Our target was PhoU from Actinomycetota, a regulatory protein of the phosphate transport system, or possibly one domain of it.

The target sequence was: MQYQSDYILRLIEQMGGLIRRATEKMRTGGAEEPYELADQAIGLALDMDPSIASRLSPQSLASLLELGNLDDRVVELVAQAIELEADVLQSGGELIAADVRRDQANAVRSLLGPMHAN

The site lay across short helices and their connecting loops, where leucines sat among serines and charged side chains. We began with a helical minibinder of 94 residues.

Its sequence was: DDDEVRRLRRYLRRAMARYPRFFPLLRPMLDQMSDRTLKRMLERRRRRAERRGEDGGDDDPADFAQRLIELAADLAELNPDAFRAFFRLLISDA

The predicted pose of the binder on its target:
Amino acid sequence: MQYQSDYILRLIEQMGGLIRRATEKMRTGGAEEPYELADQAIGLALDMDPSIASRLSPQSLASLLELGNLDDRVVELVAQAIELEADVLQSGGELIAADVRRDQANAVRSLLGPMHAN
Amino acid sequence: DDDEVRRLRRYLRRAMARYPRFFPLLRPMLDQMSDRTLKRMLERRRRRAERRGEDGGDDDPADFAQRLIELAADLAELNPDAFRAFFRLLISDA
């Protein structure tokens, strides 16, 4: 019980740090580095190559996270990381890929209750 | 309960038949999933639906089985190592 809680809190801290770093790098430049940081956060949550997550349909990605029994805070951080990837793709002119990422994030957020819709 | 698990297994086998290319991977996966694992997955799905405020209406076992097999097939298509990692996650007690 306590062992599982410590792991989840450490995961949340690591993902939050990566997402915050990615956000700051987008403000100061270097679109590729923010994407890599967001990918690292997703890979931590899934314990798999994050490129697999980006290639799954929104429904399959949401199913994967649901079956993984992830803490709701981790699910929210995954959604945030995917939206950062969408922002990078959009700024680079990859508009279709950015739209797919936003659909993925929306599907991931659909796993959360209404209080997370803020 | 035990009837719900039996129905889920039937739905999983039916969904699997739609992906004959992946049957050699999907069949052993299903055969190794214990009743306890299936019960745990159903319980977690119900709990997540409850947190979303979507009681009863979205807890269709046939739809769940279809989505599970679709995911497994998608992973197998993309990367066999990803499928194996997913499978370990699925049958783990953690």

The binder's third helix faced the target's acidic E66 and D72, while its fourth and fifth helices covered the target's L56, L64 and L67. Every structure and outcome here was computed, with a model's judgment of the interface standing in for an experiment. Each design was built on the best so far, the parent sequence, and compared with it.

With M41L/R45S, predicted affinity for the target was higher than that of the parent sequence. In the third helix, leucine took over methionine's packing against the target's L67, and serine replaced a salt bridge to the target's E66 with a hydrogen bond. The binder's R52 also let go of the target's L112. A short polar side chain apparently sufficed beside that glutamate, though neither edit could be credited alone. Both were carried forward.

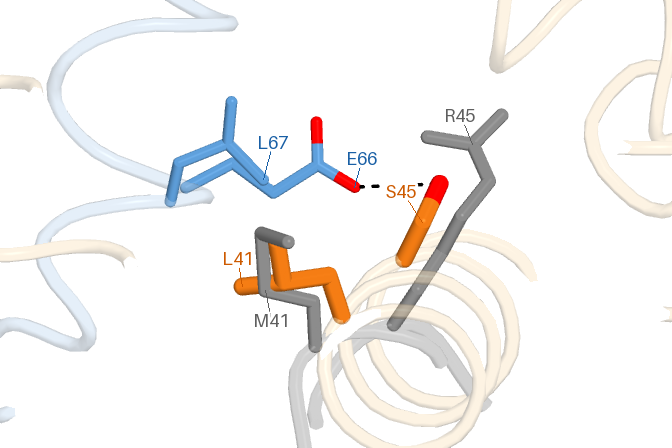
M41L/R45S beside the target's E66 and L67, with old side chains in gray, new ones in orange and target residues in blue. Throughout, dashed lines are the polar contacts of just the one model drawn; a bond that most other predictions lack is treated as absent in the text.

For R44G/F64L, the predicted outcome was a loss. The binder's R44, in the third helix, had hydrogen-bonded to the backbone of the target's L67 and packed against L67 and N69; glycine held no steady contact. In the fourth helix, leucine only grazed the target's L67, which phenylalanine had covered. The binder's L68 and L89 picked up packing, but its L41 and S45 lost their contacts. Both replacements probably lacked the reach.

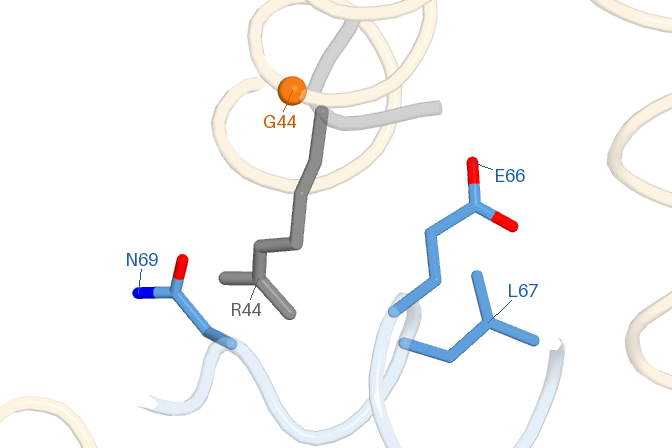
R44G near the target's E66, L67 and N69.

Next came R51N/R52T, and the computed verdict was a large loss. Further along the third helix, the binder's R51 had formed a salt bridge with the target's D72, and its R52 a hydrogen bond to the backbone of the target's S110. Asparagine merely brushed the target's G113 and P114, while threonine rested against L111. Two long, charged donors had gone together, so their shares of the cost were unclear.

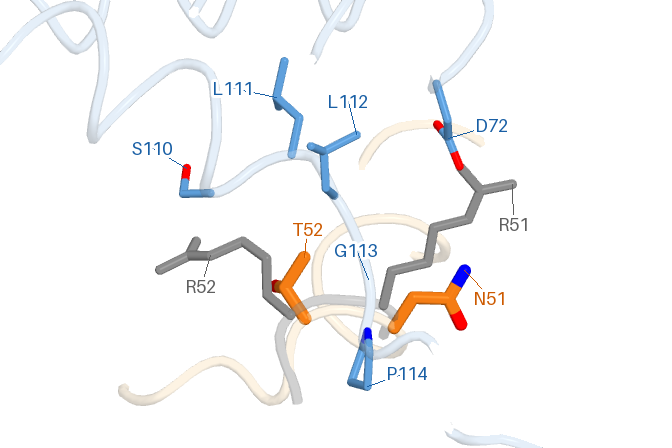
R51N/R52T near the target's D72, S110 and L111.

Following R67P, the modelled complex was far less stable. The binder's R67, in the fourth helix, had made a salt bridge with the target's E66. With proline, the binder could not be placed reliably, so the explanation remained tentative: proline removes the charge and, lacking a backbone NH, tends to disrupt a helix.

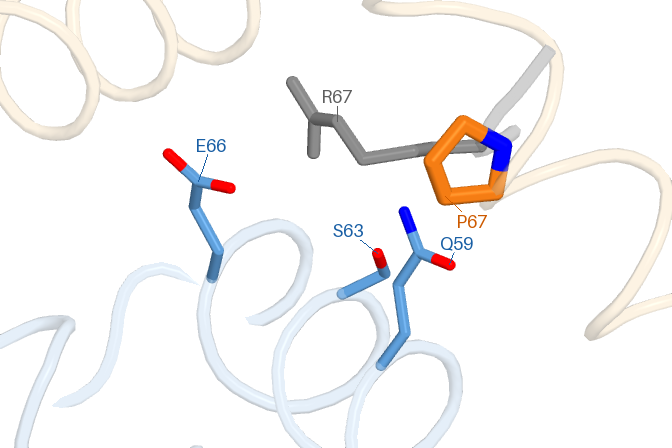
R67P near the target's Q59, S63 and E66.

With R44A, predicted binding deteriorated. Alanine kept none of the arginine's contacts with the target's L67 and N69, and the binder's R48 lost its hydrogen bond to the backbone of the target's L70. Alanine suits a helix well, so this lone edit suggested that the arginine side chain itself mattered, perhaps also by steadying its neighbour.

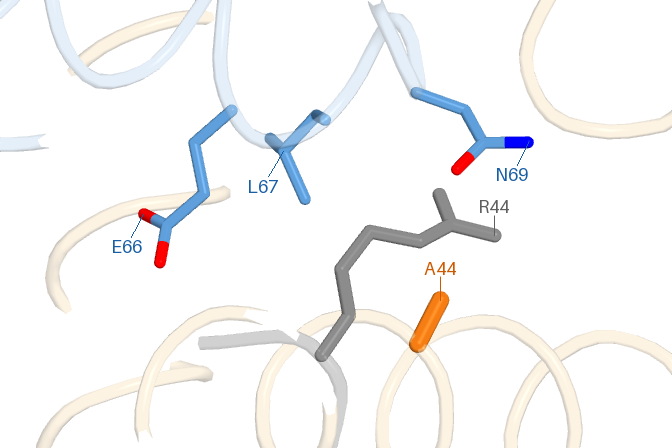
R44A near the target's E66, L67 and N69.

The F64H/L89H variant seemingly had much lower affinity, according to the prediction. The binder's F64 had packed against the target's L67, and its L89, in the fifth helix, had lightly touched the target's G68. No trustworthy arrangement emerged with the histidines. Polar rings may have been poor partners for this nonpolar patch, but I could not say which mattered more.

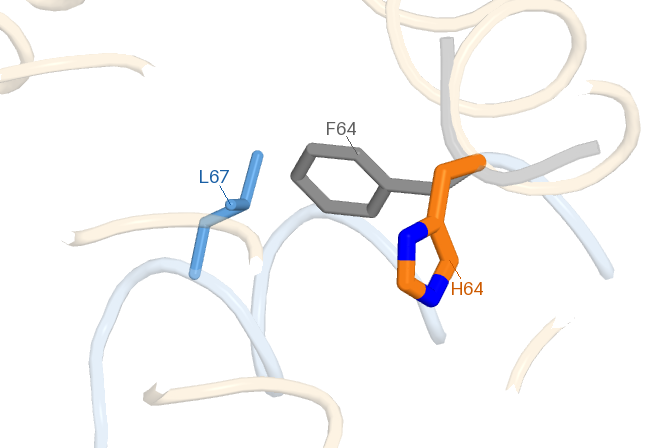
F64H beside the target's L67.

The modelled outcome for S45N/R52M was a large loss. Asparagine failed to keep serine's hydrogen bond to the target's E66. Methionine lay against the target's S110 and L111, but could not donate arginine's hydrogen bond to the S110 backbone. The binder's R48 gained a salt bridge to the target's E66 while losing its bond to the L70 backbone, and the binder's L41 and R44 each shed packing. Nonpolar contact apparently did not make up for the missing hydrogen bonds.

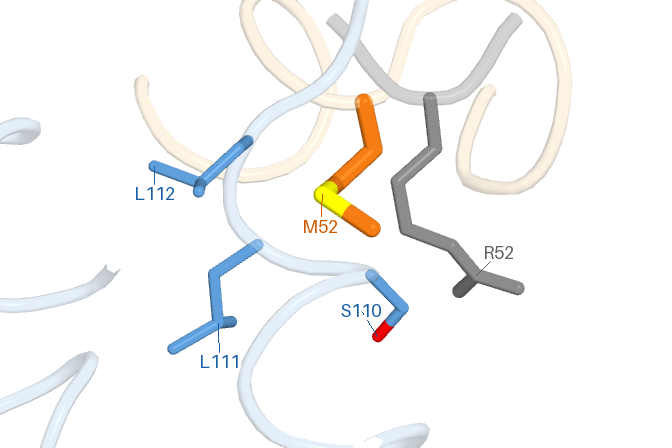
R52M near the target's S110, L111 and L112.

For R44T/L78E, the computed verdict was a heavy loss. Threonine only skimmed the target's E66 and N69, without arginine's bond to the L67 backbone. At the end of the fourth helix, the binder's L78 had packed against the target's R55 and L56; glutamate formed a salt bridge with R55 but left L56. That new charge pair did not rescue the design, and its own effect could not be separated from losing R44.

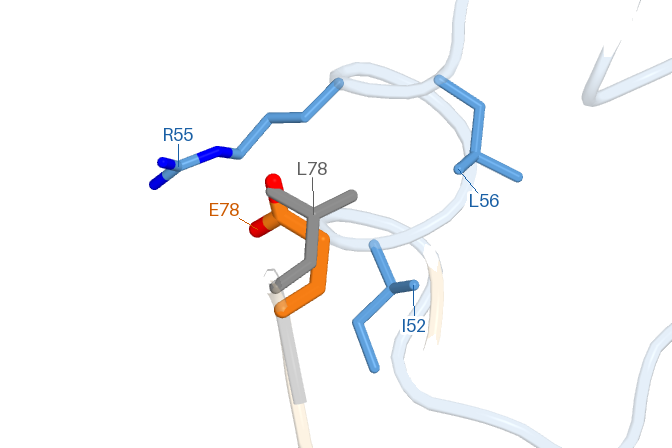
L78E near the target's I52, R55 and L56.

Following L71I, the complex was predicted to be much less stable. This fourth-helix leucine had sat against the target's S60, S63 and L64. Isoleucine kept all three and added L56, while packing on the target's L67 passed from the binder's L41 to its L68. The contacts hardly explained so large a drop. Perhaps branching next to the backbone fitted badly in this snug spot.

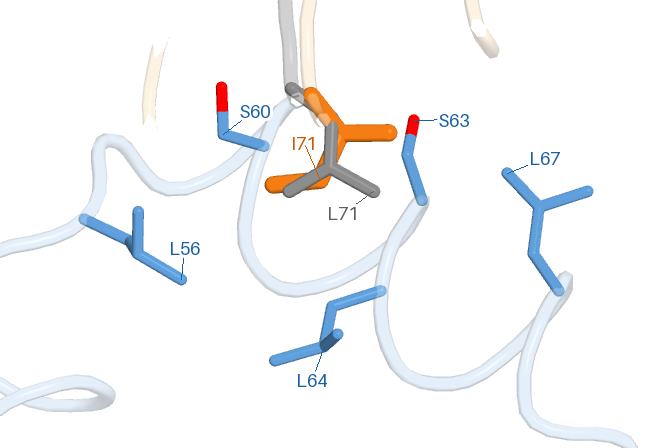
L71I among the target's L56, S60, S63, L64 and L67.

With A85Q/L89M, predicted binding improved over the parent sequence. In the fifth helix, alanine had made no lasting contact, whereas glutamine hydrogen-bonded to the backbone of the target's D47 and packed against M48. Methionine lay against the target's L67 and G68, where leucine had only grazed G68. Both longer side chains plausibly reached surface that had gone unused, and the pair was carried forward.

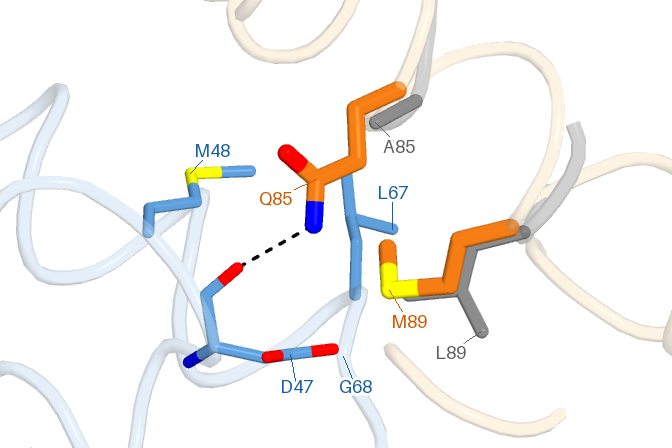
A85Q/L89M beside the target's D47, M48, L67 and G68.

The computed affinity of the R67P/E77A variant was far lower than that of the new parent sequence. The binder's E77, in the fourth helix, had no steady partner, while its R67 had paired with the target's E66. The model found no dependable placement. Proline alone had done the same earlier, making it the likelier cause.

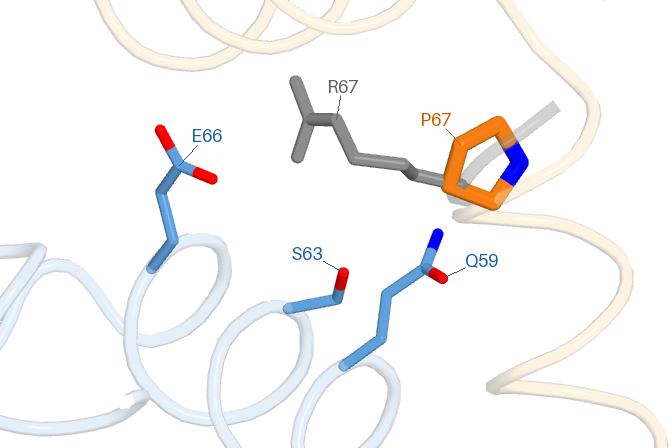
R67P near the target's Q59, S63 and E66.

For R67K/L78F, the predicted outcome was a loss. Lysine kept the positive charge but not the salt bridge, only brushing the target's Q59, S63 and E66. Phenylalanine stayed against the target's R55 but, like glutamate before it, lost L56. Arginine's broad charged tip and leucine's shape may each have mattered beyond charge or greasiness.

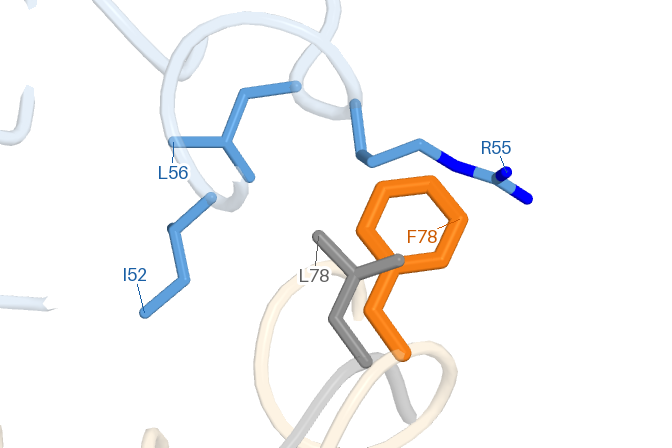
L78F near the target's I52, R55 and L56.

Then came E70T, and the computed verdict was neutral. In the fourth helix, glutamate had just grazed the target's Q59 and S60, and threonine grazed only S60. With little to lose at this position, the swap made little difference, and it was not carried forward.

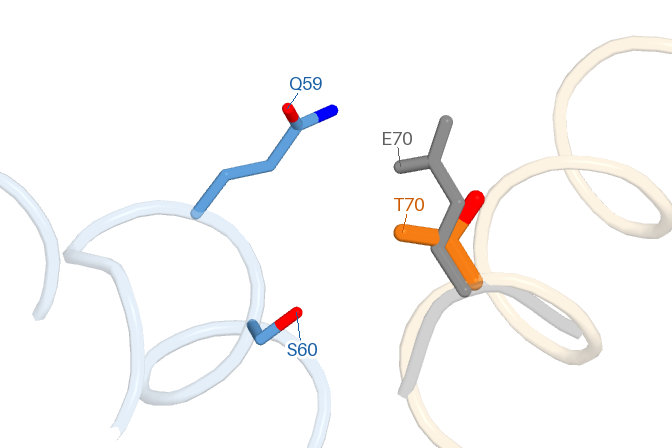
E70T near the target's Q59 and S60.

Following R44H/N79W, the modelled complex was far less stable. Histidine replaced the arginine that held the target's L67 backbone and N69, and tryptophan replaced a binder loop residue with no steady target contact. The resulting placement was too uncertain to read. Losing R44 had been costly before, but a bulky ring in the loop might have contributed.

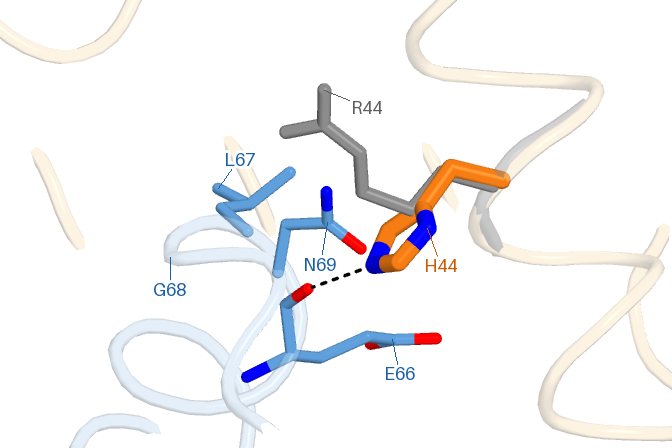
R44H near the target's E66, L67, G68 and N69.

With R44E/F86V, predicted binding deteriorated sharply. Glutamate made no lasting contact, and brought a negative charge near the target's E66. In the fifth helix, the binder's F86 had packed against the target's L64 and L67, whereas valine only skimmed M48 and L64. Charge repulsion and a gap in the nonpolar packing were both plausible causes.

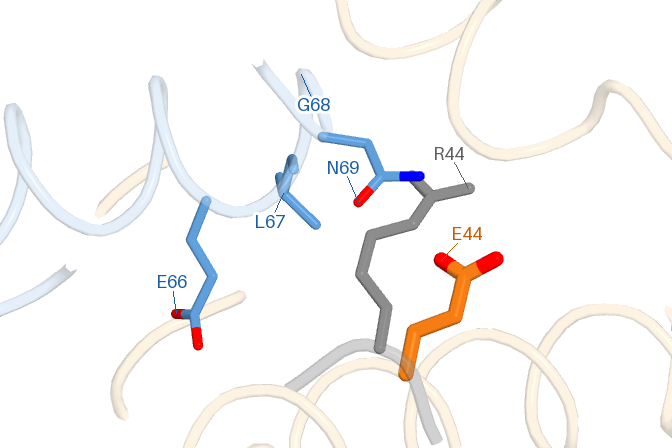
R44E near the target's E66, L67, G68 and N69.

The P24D variant's predicted affinity was much lower. Neither proline nor aspartate held the target from this position in the second helix, yet the binder shifted. Its R44 lost the target's L67 and N69, and its S45 lost E66, although its R48 and F64 found the target's E66 and its L68 found L67. The proline may have helped shape the binder, an indirect effect the contacts could not establish.

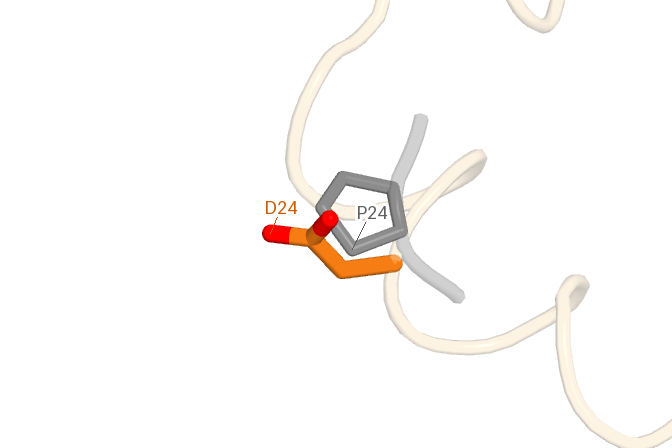
P24D, with the old binder laid onto the new pose and no target residue close enough to draw.

The computed outcome for R67G was a large loss. Glycine gave up the salt bridge to the target's E66, and the hydrogen bonds from the binder's S45 to the target's E66 and from its R52 to the S110 backbone went too. Glycine can loosen a helix, but the missing salt bridge was a likely factor, since lysine had also lost it.

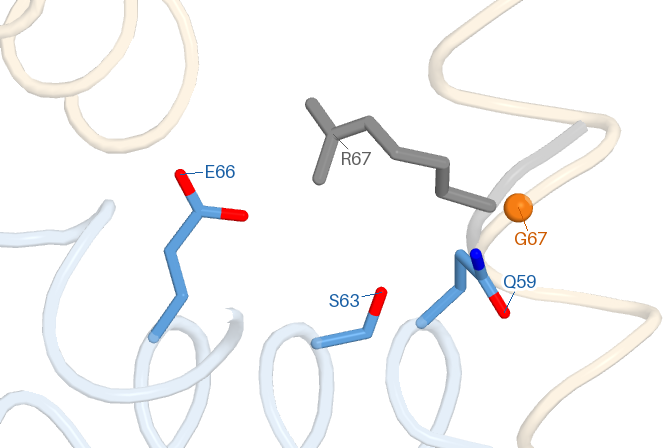
R67G near the target's Q59, S63 and E66.

For D74E, the computed verdict was a gain. In the fourth helix, aspartate had hydrogen-bonded to the target's S60. Glutamate kept that bond, added bonds to the side chain and backbone of the target's S57, and packed against L56. One extra methylene apparently brought the same charge within reach of more donors. This edit was kept.

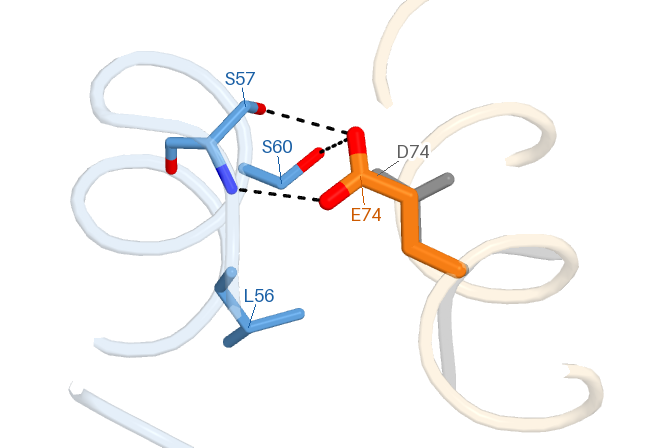
D74E beside the target's L56, S57 and S60.

That left M41L/R45S/D74E/A85Q/L89M as the best design overall, with a confidently modelled interface and predicted binding far better than at the start.

Its sequence was: DDDEVRRLRRYLRRAMARYPRFFPLLRPMLDQMSDRTLKRLLERSRRRAERRGEDGGDDDPADFAQRLIELAAELAELNPDAFRQFFRMLISDA

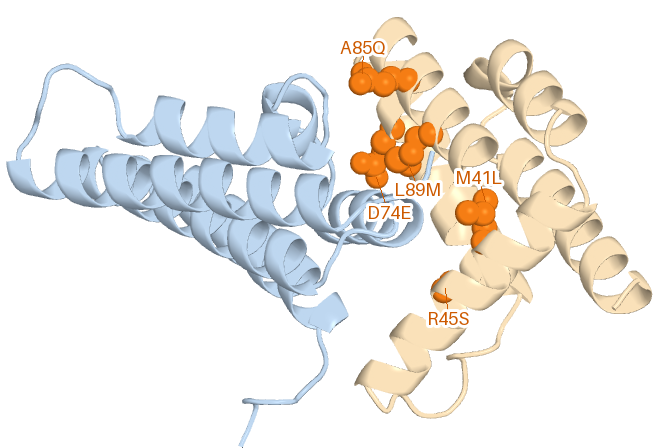
The whole final complex, with the target in pale blue, the binder in pale orange and side chains that differ from the start as orange spheres.

So what did this target want? The predictions favored a nonpolar centre, with the binder's L41, F64, F86, M89 and L90 around the target's L67, and its L71, L75 and L78 across the target's L56. Even isoleucine was a poor substitute at binder position 71.

Around that centre, they favored arginines at binder positions 44, for the target's L67 backbone, and 67, for its E66. The binder's R48 and R51 paired with the target's D72, and its R52 lay along S110 and L111, although these three were never changed singly. Glutamate at binder position 74 suited the target's serines, while serine at 45 and glutamine at 85 supplied hydrogen bonds as parts of favorable pairs. Binder position 70 tolerated threonine.

The predictions went against designs that shortened those arginines, put proline or glycine into the contacting helices, or made the central side chains smaller or more polar. They also warned against replacing the binder's P24, even though it had no steady contact with the target.